# Mutations in a minibinder against a thioesterase

The target was a thioesterase.

Target sequence: MKNWPLETEIPINWGDMDAFNHVNNIIFLRWCETARIELFRKIWGDVAINMVEILNKDGVGPILANFNINYKNPVSYPNSILIKTRVSKIGNSSFGVEHILYIKKKQPIIAAEASSIIVMVNYKSGDKFILDDQNKNMLYEFS

Starting binder sequence: SMSDEEIDEALDELREVAAEFERRFPQYRGRDSGGLGVFSAFAEDFDAAPEEEKERLLRDFSSFFGRLFFLRQ

Co-folded model of the target and the binder:
């Protein structure tokens, strides 16, 4: 059974709906981005979400190398989206991030499922960054 | 886990965005020892810049590199 250590709640904006009274699918990508940035903040702090701060330090930061999403059910205002986020797999210089998006109701409805791959790079050198044990342990806490 | 080819593709995309930034802001064109010398040049410029100019430099940089944290369209 998968553990979902991070939850993000986002209210649905009426203005994000199209003419068919459903949230445009592109907005789902923004929701996943919000949850992913929150994950990075919890793992590495506020500096990890600021590219200039990364460059002023060691140059080490993430790249979103791959993103996949499967849409399960349409979403409409009024409601909220509850996004569950986890680290799925941890490689030497990469890790996976998974999301499950629920329409927040008494019986939650799955709106979408998503996965992504994050590569750690040194922006100053142009090389991939090999995760040390401390970083791997922090990622495991969100697995 | 991600294959070496997939990691290399992600790094190539970063280099493509960096090259685009260099074309728009040629003052950051430098001696590339790893293909990303533009980042070091920008960081030096940002660090040395007057406080009133730092916000503009951040906007310029973020307009190109902010998408690396966002989903590609």
């Amino acid at each position: 059974m998968k553990n979902w250590p991070l939850e993000t709640e986002i209210p649905i904006n009426w203005g994000d709906m199209d003419a068919f009274n459903h949230v445009n699918n592109i907005i789902f990508l923004r929701w996943c981005e919000t949850a992913r940035i929150e994950l990075f903040r919890k793992i590495w702090g506020d500096v990890a979400i600021n590219m200039v701060e990364i460059l002023n330090k060691d140059g080490v930061g993430p790249i979103l190398a791959n993103f996949n999403i499967n849409y399960k059910n349409p979403v409409s205002y009024p409601n909220s989206i509850l996004i569950k986020t986890r680290v799925s797999k941890i490689g030497n210089s990469s890790f996976g991030v998974e999301h499950i998006l629920y329409i927040k109701k008494k019986q939650p409805i799955i709106a979408a499922e998503a996965s992504s791959i994050i590569v750690m790079v040194n922006y100053k050198s142009g090389d991939k960054f090999i995760l040390d044990d401390q970083n791997k342990n922090m990622l495991y806490e969100f697995s | 886990s991600m294959s070496d080819e997939e990691i290399d593709e992600a790094l190539d995309e970063l280099r493509e965005v960096a090259a685009e930034f260099e074309r728009r802001f040629p003052q950051y064109r430098g001696r590339d020892s790893g293909g990303l010398g533009v980042f070091s040049a920008f960081a030096e410029d940002f660090d040395a810049a007057p406080e009133e100019e730092k916000e503009r430099l951040l906007r310029d940089f973020s307009s190109f590199f902010g998408r690396l944290f966002f989903l590609r369209q």

All structures and binding outcomes here were predicted by computation, and none was tested by experiment.

## S1->A and F70->V

The first variant changed two binder loop residues: S1, which grazed target K89 and G91, and F70, which rested on target E33. Computed binding was essentially unchanged, and the starting design was retained. V70 still met E33, and binder D47 gained a hydrogen bond to target N56. The aromatic ring at position 70 appeared dispensable in this pairing.

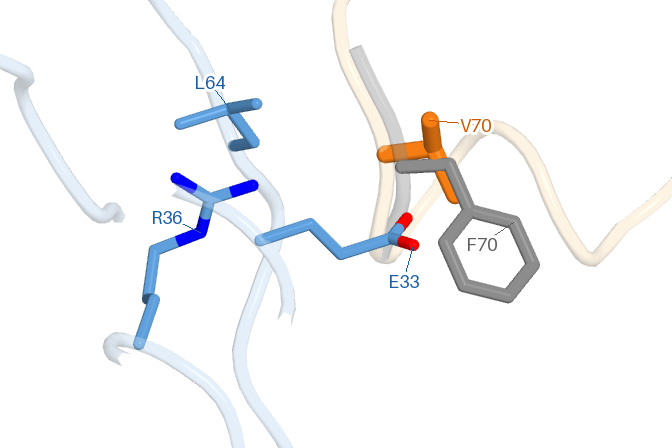
F70->V near target E33, R36 and L64, with the old side chain gray, the new one orange and target residues blue. Each close-up shows one of several predicted models, with close polar atoms joined by dashes; only those that persist from model to model count as bonds in the text.

## L36->Q and F42->H

In the binder's second helix, L36 lay against target G126, while F42 lightly touched target L55. With both mutated, computed binding went down, and neither change was kept. No reliable pose emerged. Making these hydrophobic side chains more polar may have weakened the interface or the binder's fold, but their effects could not be separated.

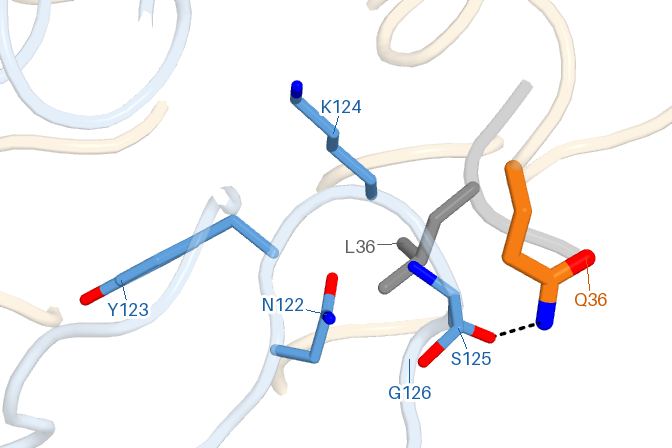
L36->Q beside target residues N122 to G126.

## I7->V

I7, in the binder's first helix, contacted target V119. Shortening it to valine raised computed binding, making this the best design so far. V7 touched both V119 and target K128, and binder L68 gained contact with target I63, although binder M2 left V119. Removing one carbon probably let the helix settle more comfortably while staying hydrophobic.

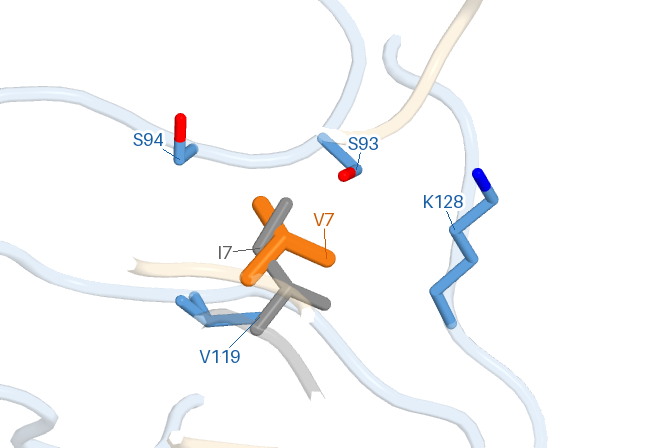
I7->V with target S93, S94, V119 and K128.

## A10->V

One helical turn along, binder A10 also sat against target V119. Valine left computed binding about level, so alanine stayed. V10 met target I63 instead, and binder D4 formed a salt bridge with target K128, while binder L58 lost target V52. The gains and losses may have cancelled.

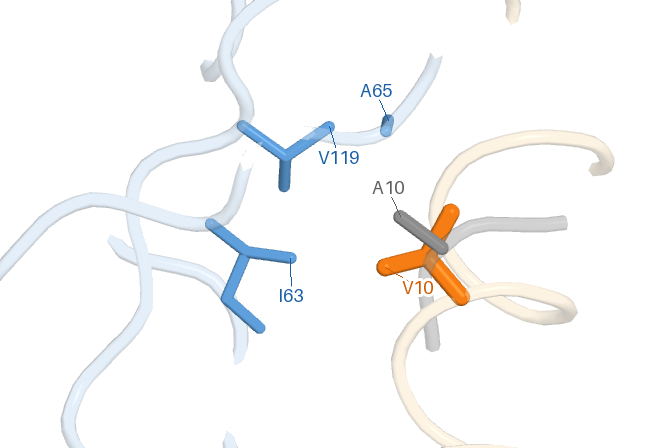
A10->V with target I63, A65 and V119.

## L14->I

L14, on the binder's first helix, nestled among target I63, V121, Y123 and G126. Computed binding fell with isoleucine, and the mutation was dropped. I14 reached only I63, and the pose shifted, separating binder A10, L58 and F69 from target V119, V52 and P62, respectively. Because isoleucine is the same size but branches nearer the backbone, this site appeared sensitive to shape.

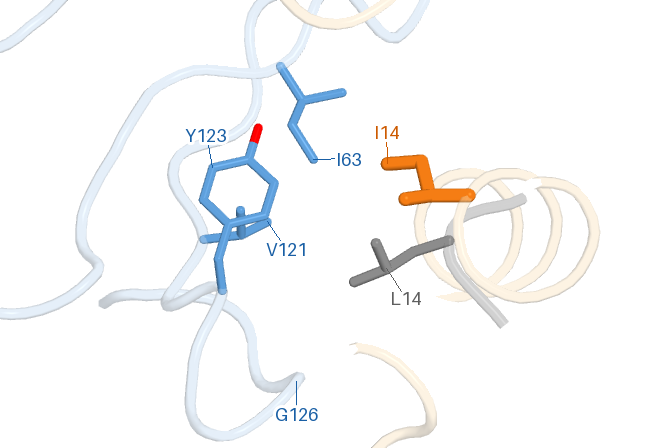
L14->I among target I63, V121, Y123 and G126.

## F61->A and F65->L

In the binder's third helix, F61 lay across target M51, L55 and Y123, and F65 skimmed Y123. The double mutation lowered computed binding and was set aside. A61 made no lasting target contact, L65 met M51, and binder L68 lost its backbone hydrogen bond to target L64. Losing the F61 ring from this hydrophobic patch was a plausible cause, although neither mutation was tried alone.

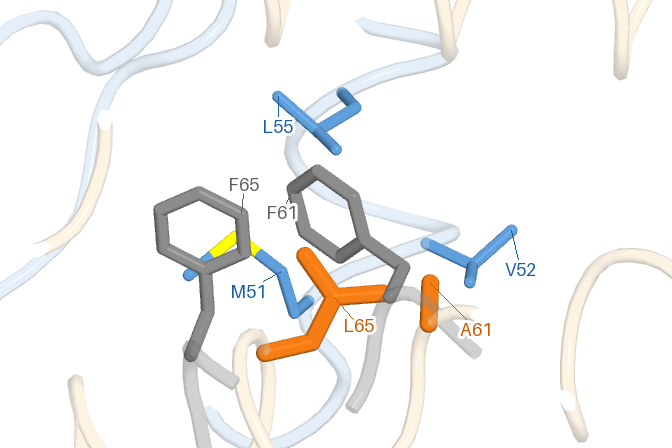
F61->A and F65->L near target M51, V52 and L55, with the old binder overlaid on the new pose.

## R56->Q

Binder R56, also in the third helix, had no persistent partner on the target. Glutamine made little difference to computed binding and was not adopted. Q56 likewise stayed clear of the target, suggesting that the charge here mattered little, despite some rearranged contacts elsewhere.

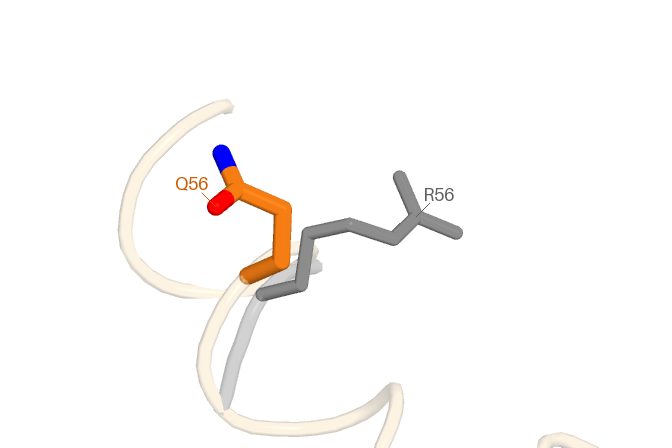
R56->Q, with the old binder overlaid on the new pose.

## L11->V and L58->A

Binder L11, in the first helix, touched target K128, and binder L58, in the third, touched target V52. Computed binding went up when both were shortened, and the pair joined V7 in the best design so far. Each smaller residue kept its partner, while binder R15 gained a salt bridge with target D127 and binder S1 settled against target K89. Reduced bulk may have allowed a closer fit, though neither mutation could be credited individually.

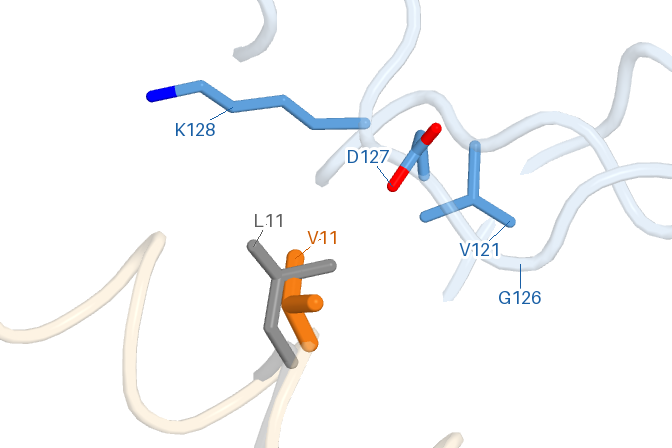
L11->V with target V121, G126, D127 and K128.

## L14->K

Binder L14, still surrounded by target I63, V121, Y123 and G126, was next changed to lysine. Computed binding dropped sharply, and leucine was retained. The complex could not be modelled with confidence. The likely cause was the cost of burying a charge in a largely nonpolar site.

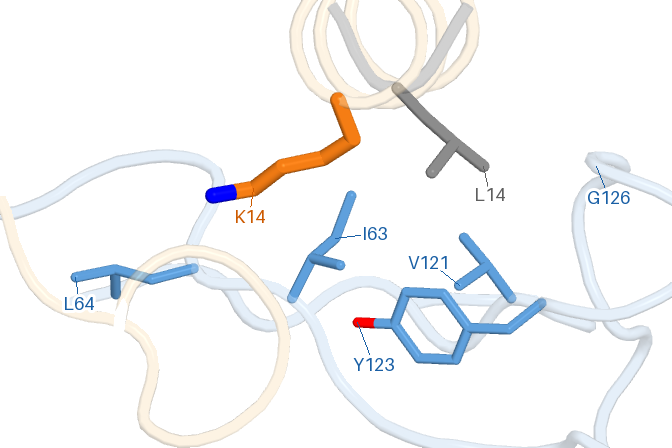
L14->K with target I63, L64, V121, Y123 and G126.

## F39->L

F39, in the binder's second helix, lay along the target loop at K124, S125 and G126. Leucine increased computed binding and was carried forward. L39 itself touched only K124, but binder A10, F65 and F69 gained contacts with target I63, Y123 and F40, respectively. Some others were lost, including binder L14 with I63. A smaller residue against the loop may have let the remaining interface seat better.

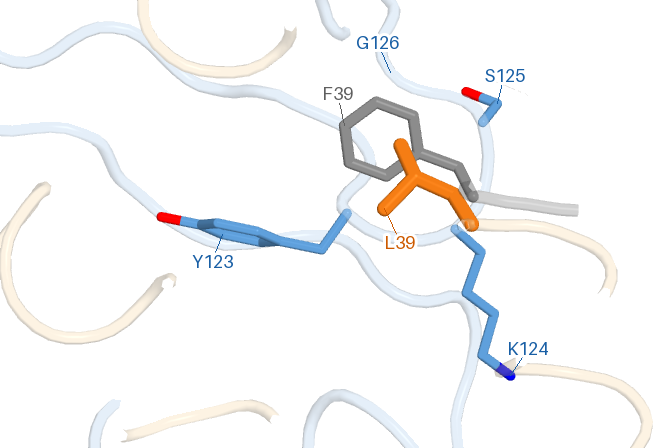
F39->L beside target Y123, K124, S125 and G126.

## F46->I

Farther along the same helix, binder F46 covered target L55 and N56. Isoleucine sent computed binding far below that of the best design so far and was rejected. I46 touched target V52 instead, and binder L39 moved from target K124 to Y123. The shorter, branched side chain probably could not span the surface that the ring had covered.

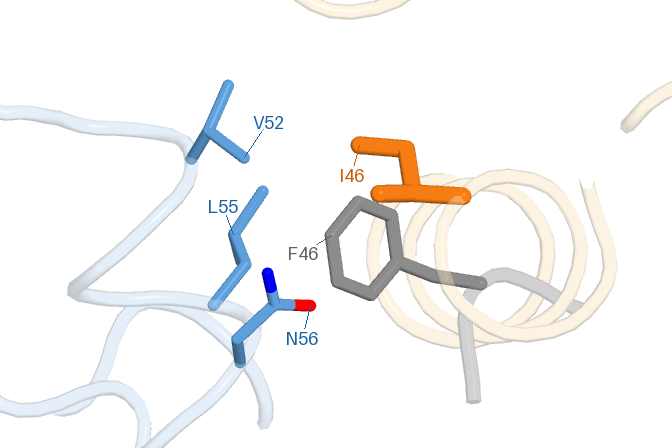
F46->I with target V52, L55 and N56.

## A43->D and Q73->W

Binder A43, in the second helix, contacted target K124, while the binder's terminal Q73 brushed target R30. Together the mutations brought computed binding down steeply, and both were discarded. D43 nevertheless formed a salt bridge with K124, and W73 spread over target I37, I49, M51, I54 and P62, hydrogen bonding to the P62 backbone. Meanwhile, binder F69 lost target I37 and F40. Tryptophan may have displaced F69, or aspartate may have been costly to bury; the variant did not distinguish these explanations.

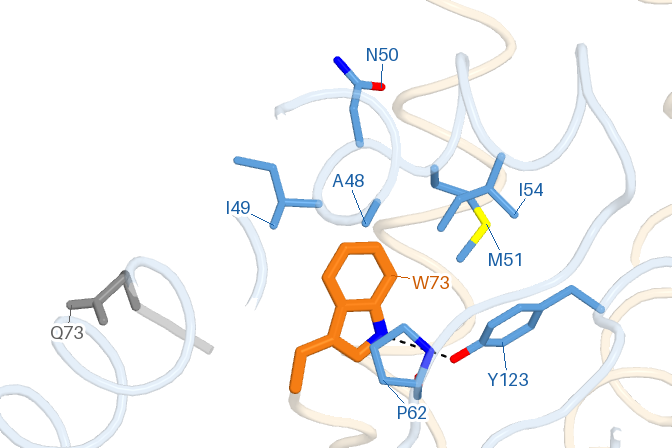
Q73->W near target I49, M51, I54 and P62, with the old binder overlaid on the new pose.

## F69->W

F69, at the end of the binder's third helix, sat among target I37, F40, P62, I63 and L64. Computed binding held roughly steady with tryptophan, so phenylalanine remained. W69 kept P62 but otherwise lay against target A48, I49, M51 and I54, with hydrogen bonds to target Y123 and the P62 backbone. The larger ring seemed to exchange one useful set of contacts for another.

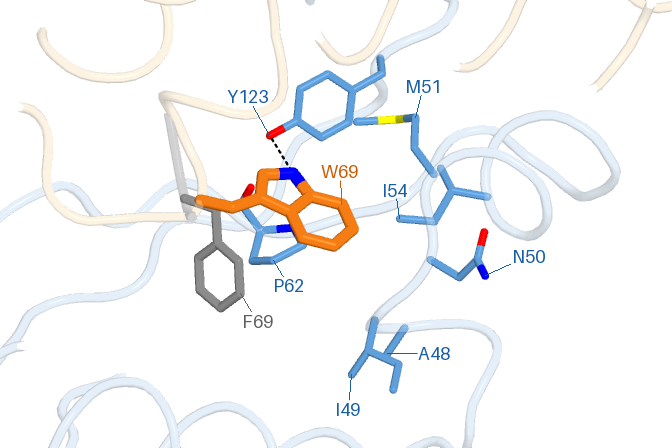
F69->W with target A48, I49, M51, I54, P62 and Y123.

## V11->Q and A58->I

Binder V11 and A58 rested on target K128 and V52, respectively. Mutating both caused a large fall in computed binding, and the smaller residues were kept. Both contacts survived, and Q11 added a hydrogen bond to the backbone of target G126. However, binder R15 lost its salt bridge to target D127, and binder F69 left target I37 and F40. Together with the earlier variant at these positions, this suggested that bulk at one or both hindered the fit.

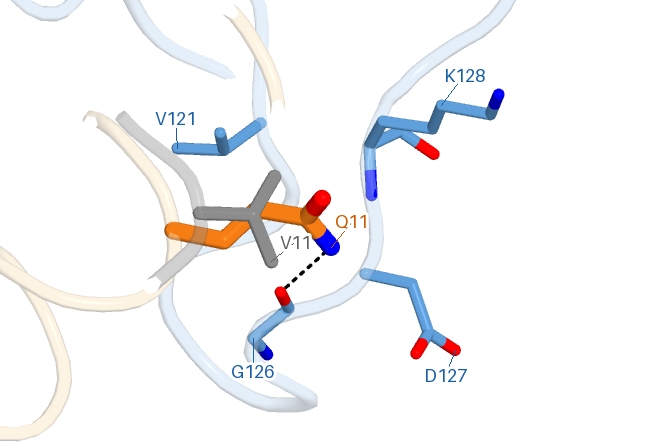
V11->Q with target V121, G126, D127 and K128.

## F42->I

In the best design so far, binder F42 leaned on target L55. Computed binding declined with isoleucine, which was not retained. I42 had no stable contact with the target, probably because it lacked the reach of the phenyl ring.

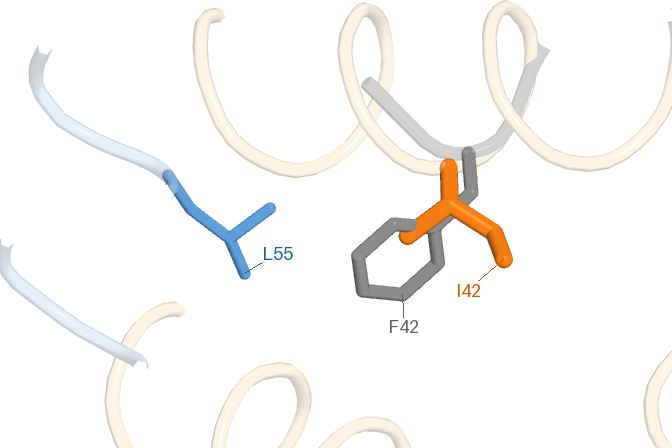
F42->I beside target L55.

## L68->V

L68, in the binder's third helix, touched target I63 and shared a backbone hydrogen bond with target L64. Valine reduced computed binding greatly, so leucine stayed. V68 preserved both interactions, leaving the result unexplained by local contacts. Elsewhere, binder R15 lost target D127 and binder F69 lost target F40. Valine's shorter reach or poorer suitability for a helix may have disturbed the wider interface.

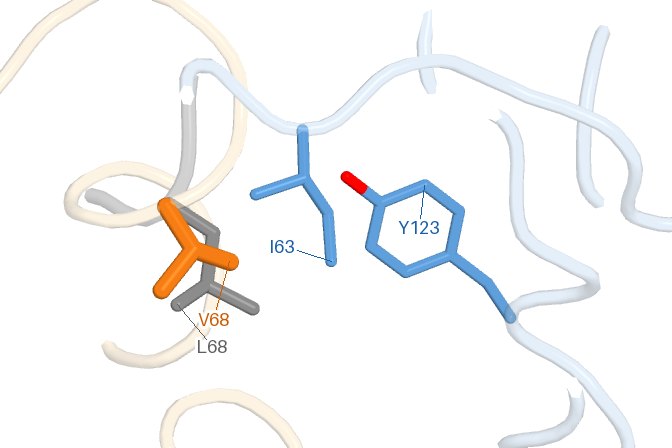
L68->V with target I63 and Y123.

## L39->Y

Binder L39, which contacted target K124, was replaced with tyrosine. Computed binding went down by a wide margin, and the mutation was abandoned. Y39 extended along the target loop from Y123 to G126, but binder V7, A10 and L14 lost target K128, I63 and Y123, respectively. With leucine outperforming both aromatic residues, a bulky ring here appeared to gain loop contact at the expense of packing elsewhere.

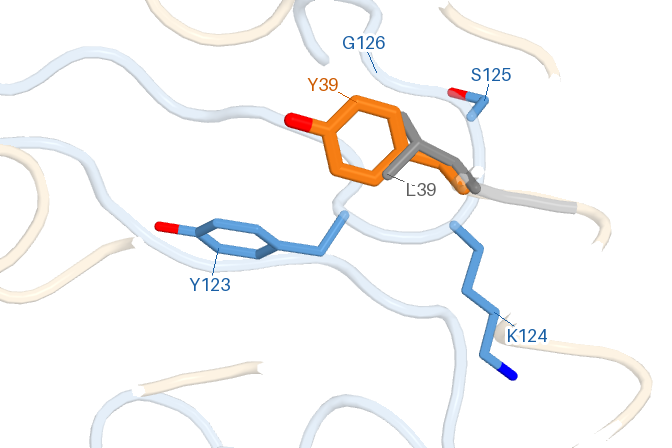
L39->Y beside target Y123, K124, S125 and G126.

## K54->R

K54, in the binder's third helix, made only glancing contact with target N56. Arginine produced no clear change in computed binding, and lysine was left in place. R54 formed a hydrogen bond to N56, and binder D47 gained a salt bridge with target K124. These polar contacts may have offered little advantage over interactions with water.

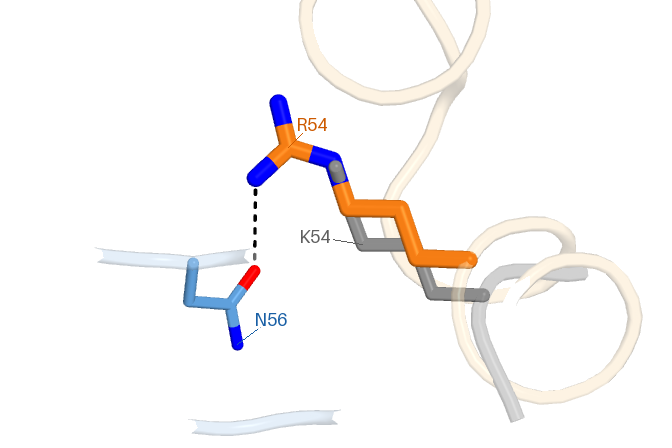
K54->R beside target N56.

## The final design: I7->V, L11->V, F39->L and L58->A

The best design overall carried four mutations, each to a smaller hydrophobic residue. Its computed binding was far above that of the start, and its interface was predicted with confidence.

Final binder sequence: SMSDEEVDEAVDELREVAAEFERRFPQYRGRDSGGLGVLSAFAEDFDAAPEEEKERLARDFSSFFGRLFFLRQ

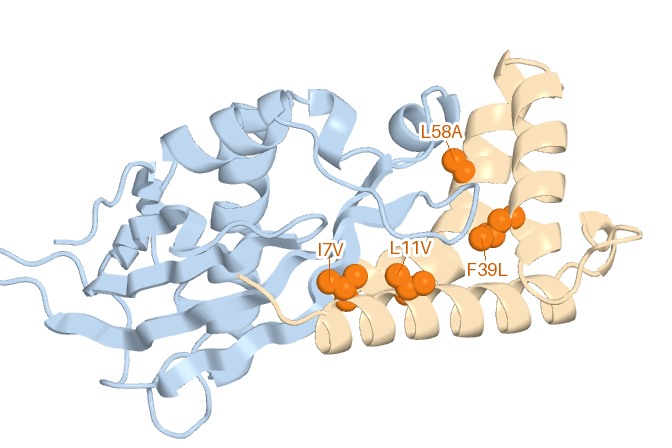
The final complex, with the target pale blue, the binder pale orange and side chains that differ from the start as orange spheres.

The predictions favored large hydrophobic anchors with compact residues around them. The best-supported binder anchors were L14 against target V121, Y123 and G126, F42 and F46 against target L55, and L68 against target I63, with its backbone bonded to target L64. Binder F61, over target M51, L55 and Y123, probably belonged with them, although it was changed only in a pair. Binder position 69 accepted either phenylalanine or tryptophan near target P62.

Around these anchors, predicted binding was best with valine at binder position 7, leucine at 39, and valine at 11 paired with alanine at 58, a pairing accompanied by the salt bridge from binder R15 to target D127. The predictions disfavored lysine at binder position 14, aromatic rings at 39, larger residues at 11 and 58 together, and side chains branching near the backbone at 14, 42, 46 or 68. Added hydrogen bonds and salt bridges did not reliably raise computed binding, particularly when existing hydrophobic contacts were lost alongside them.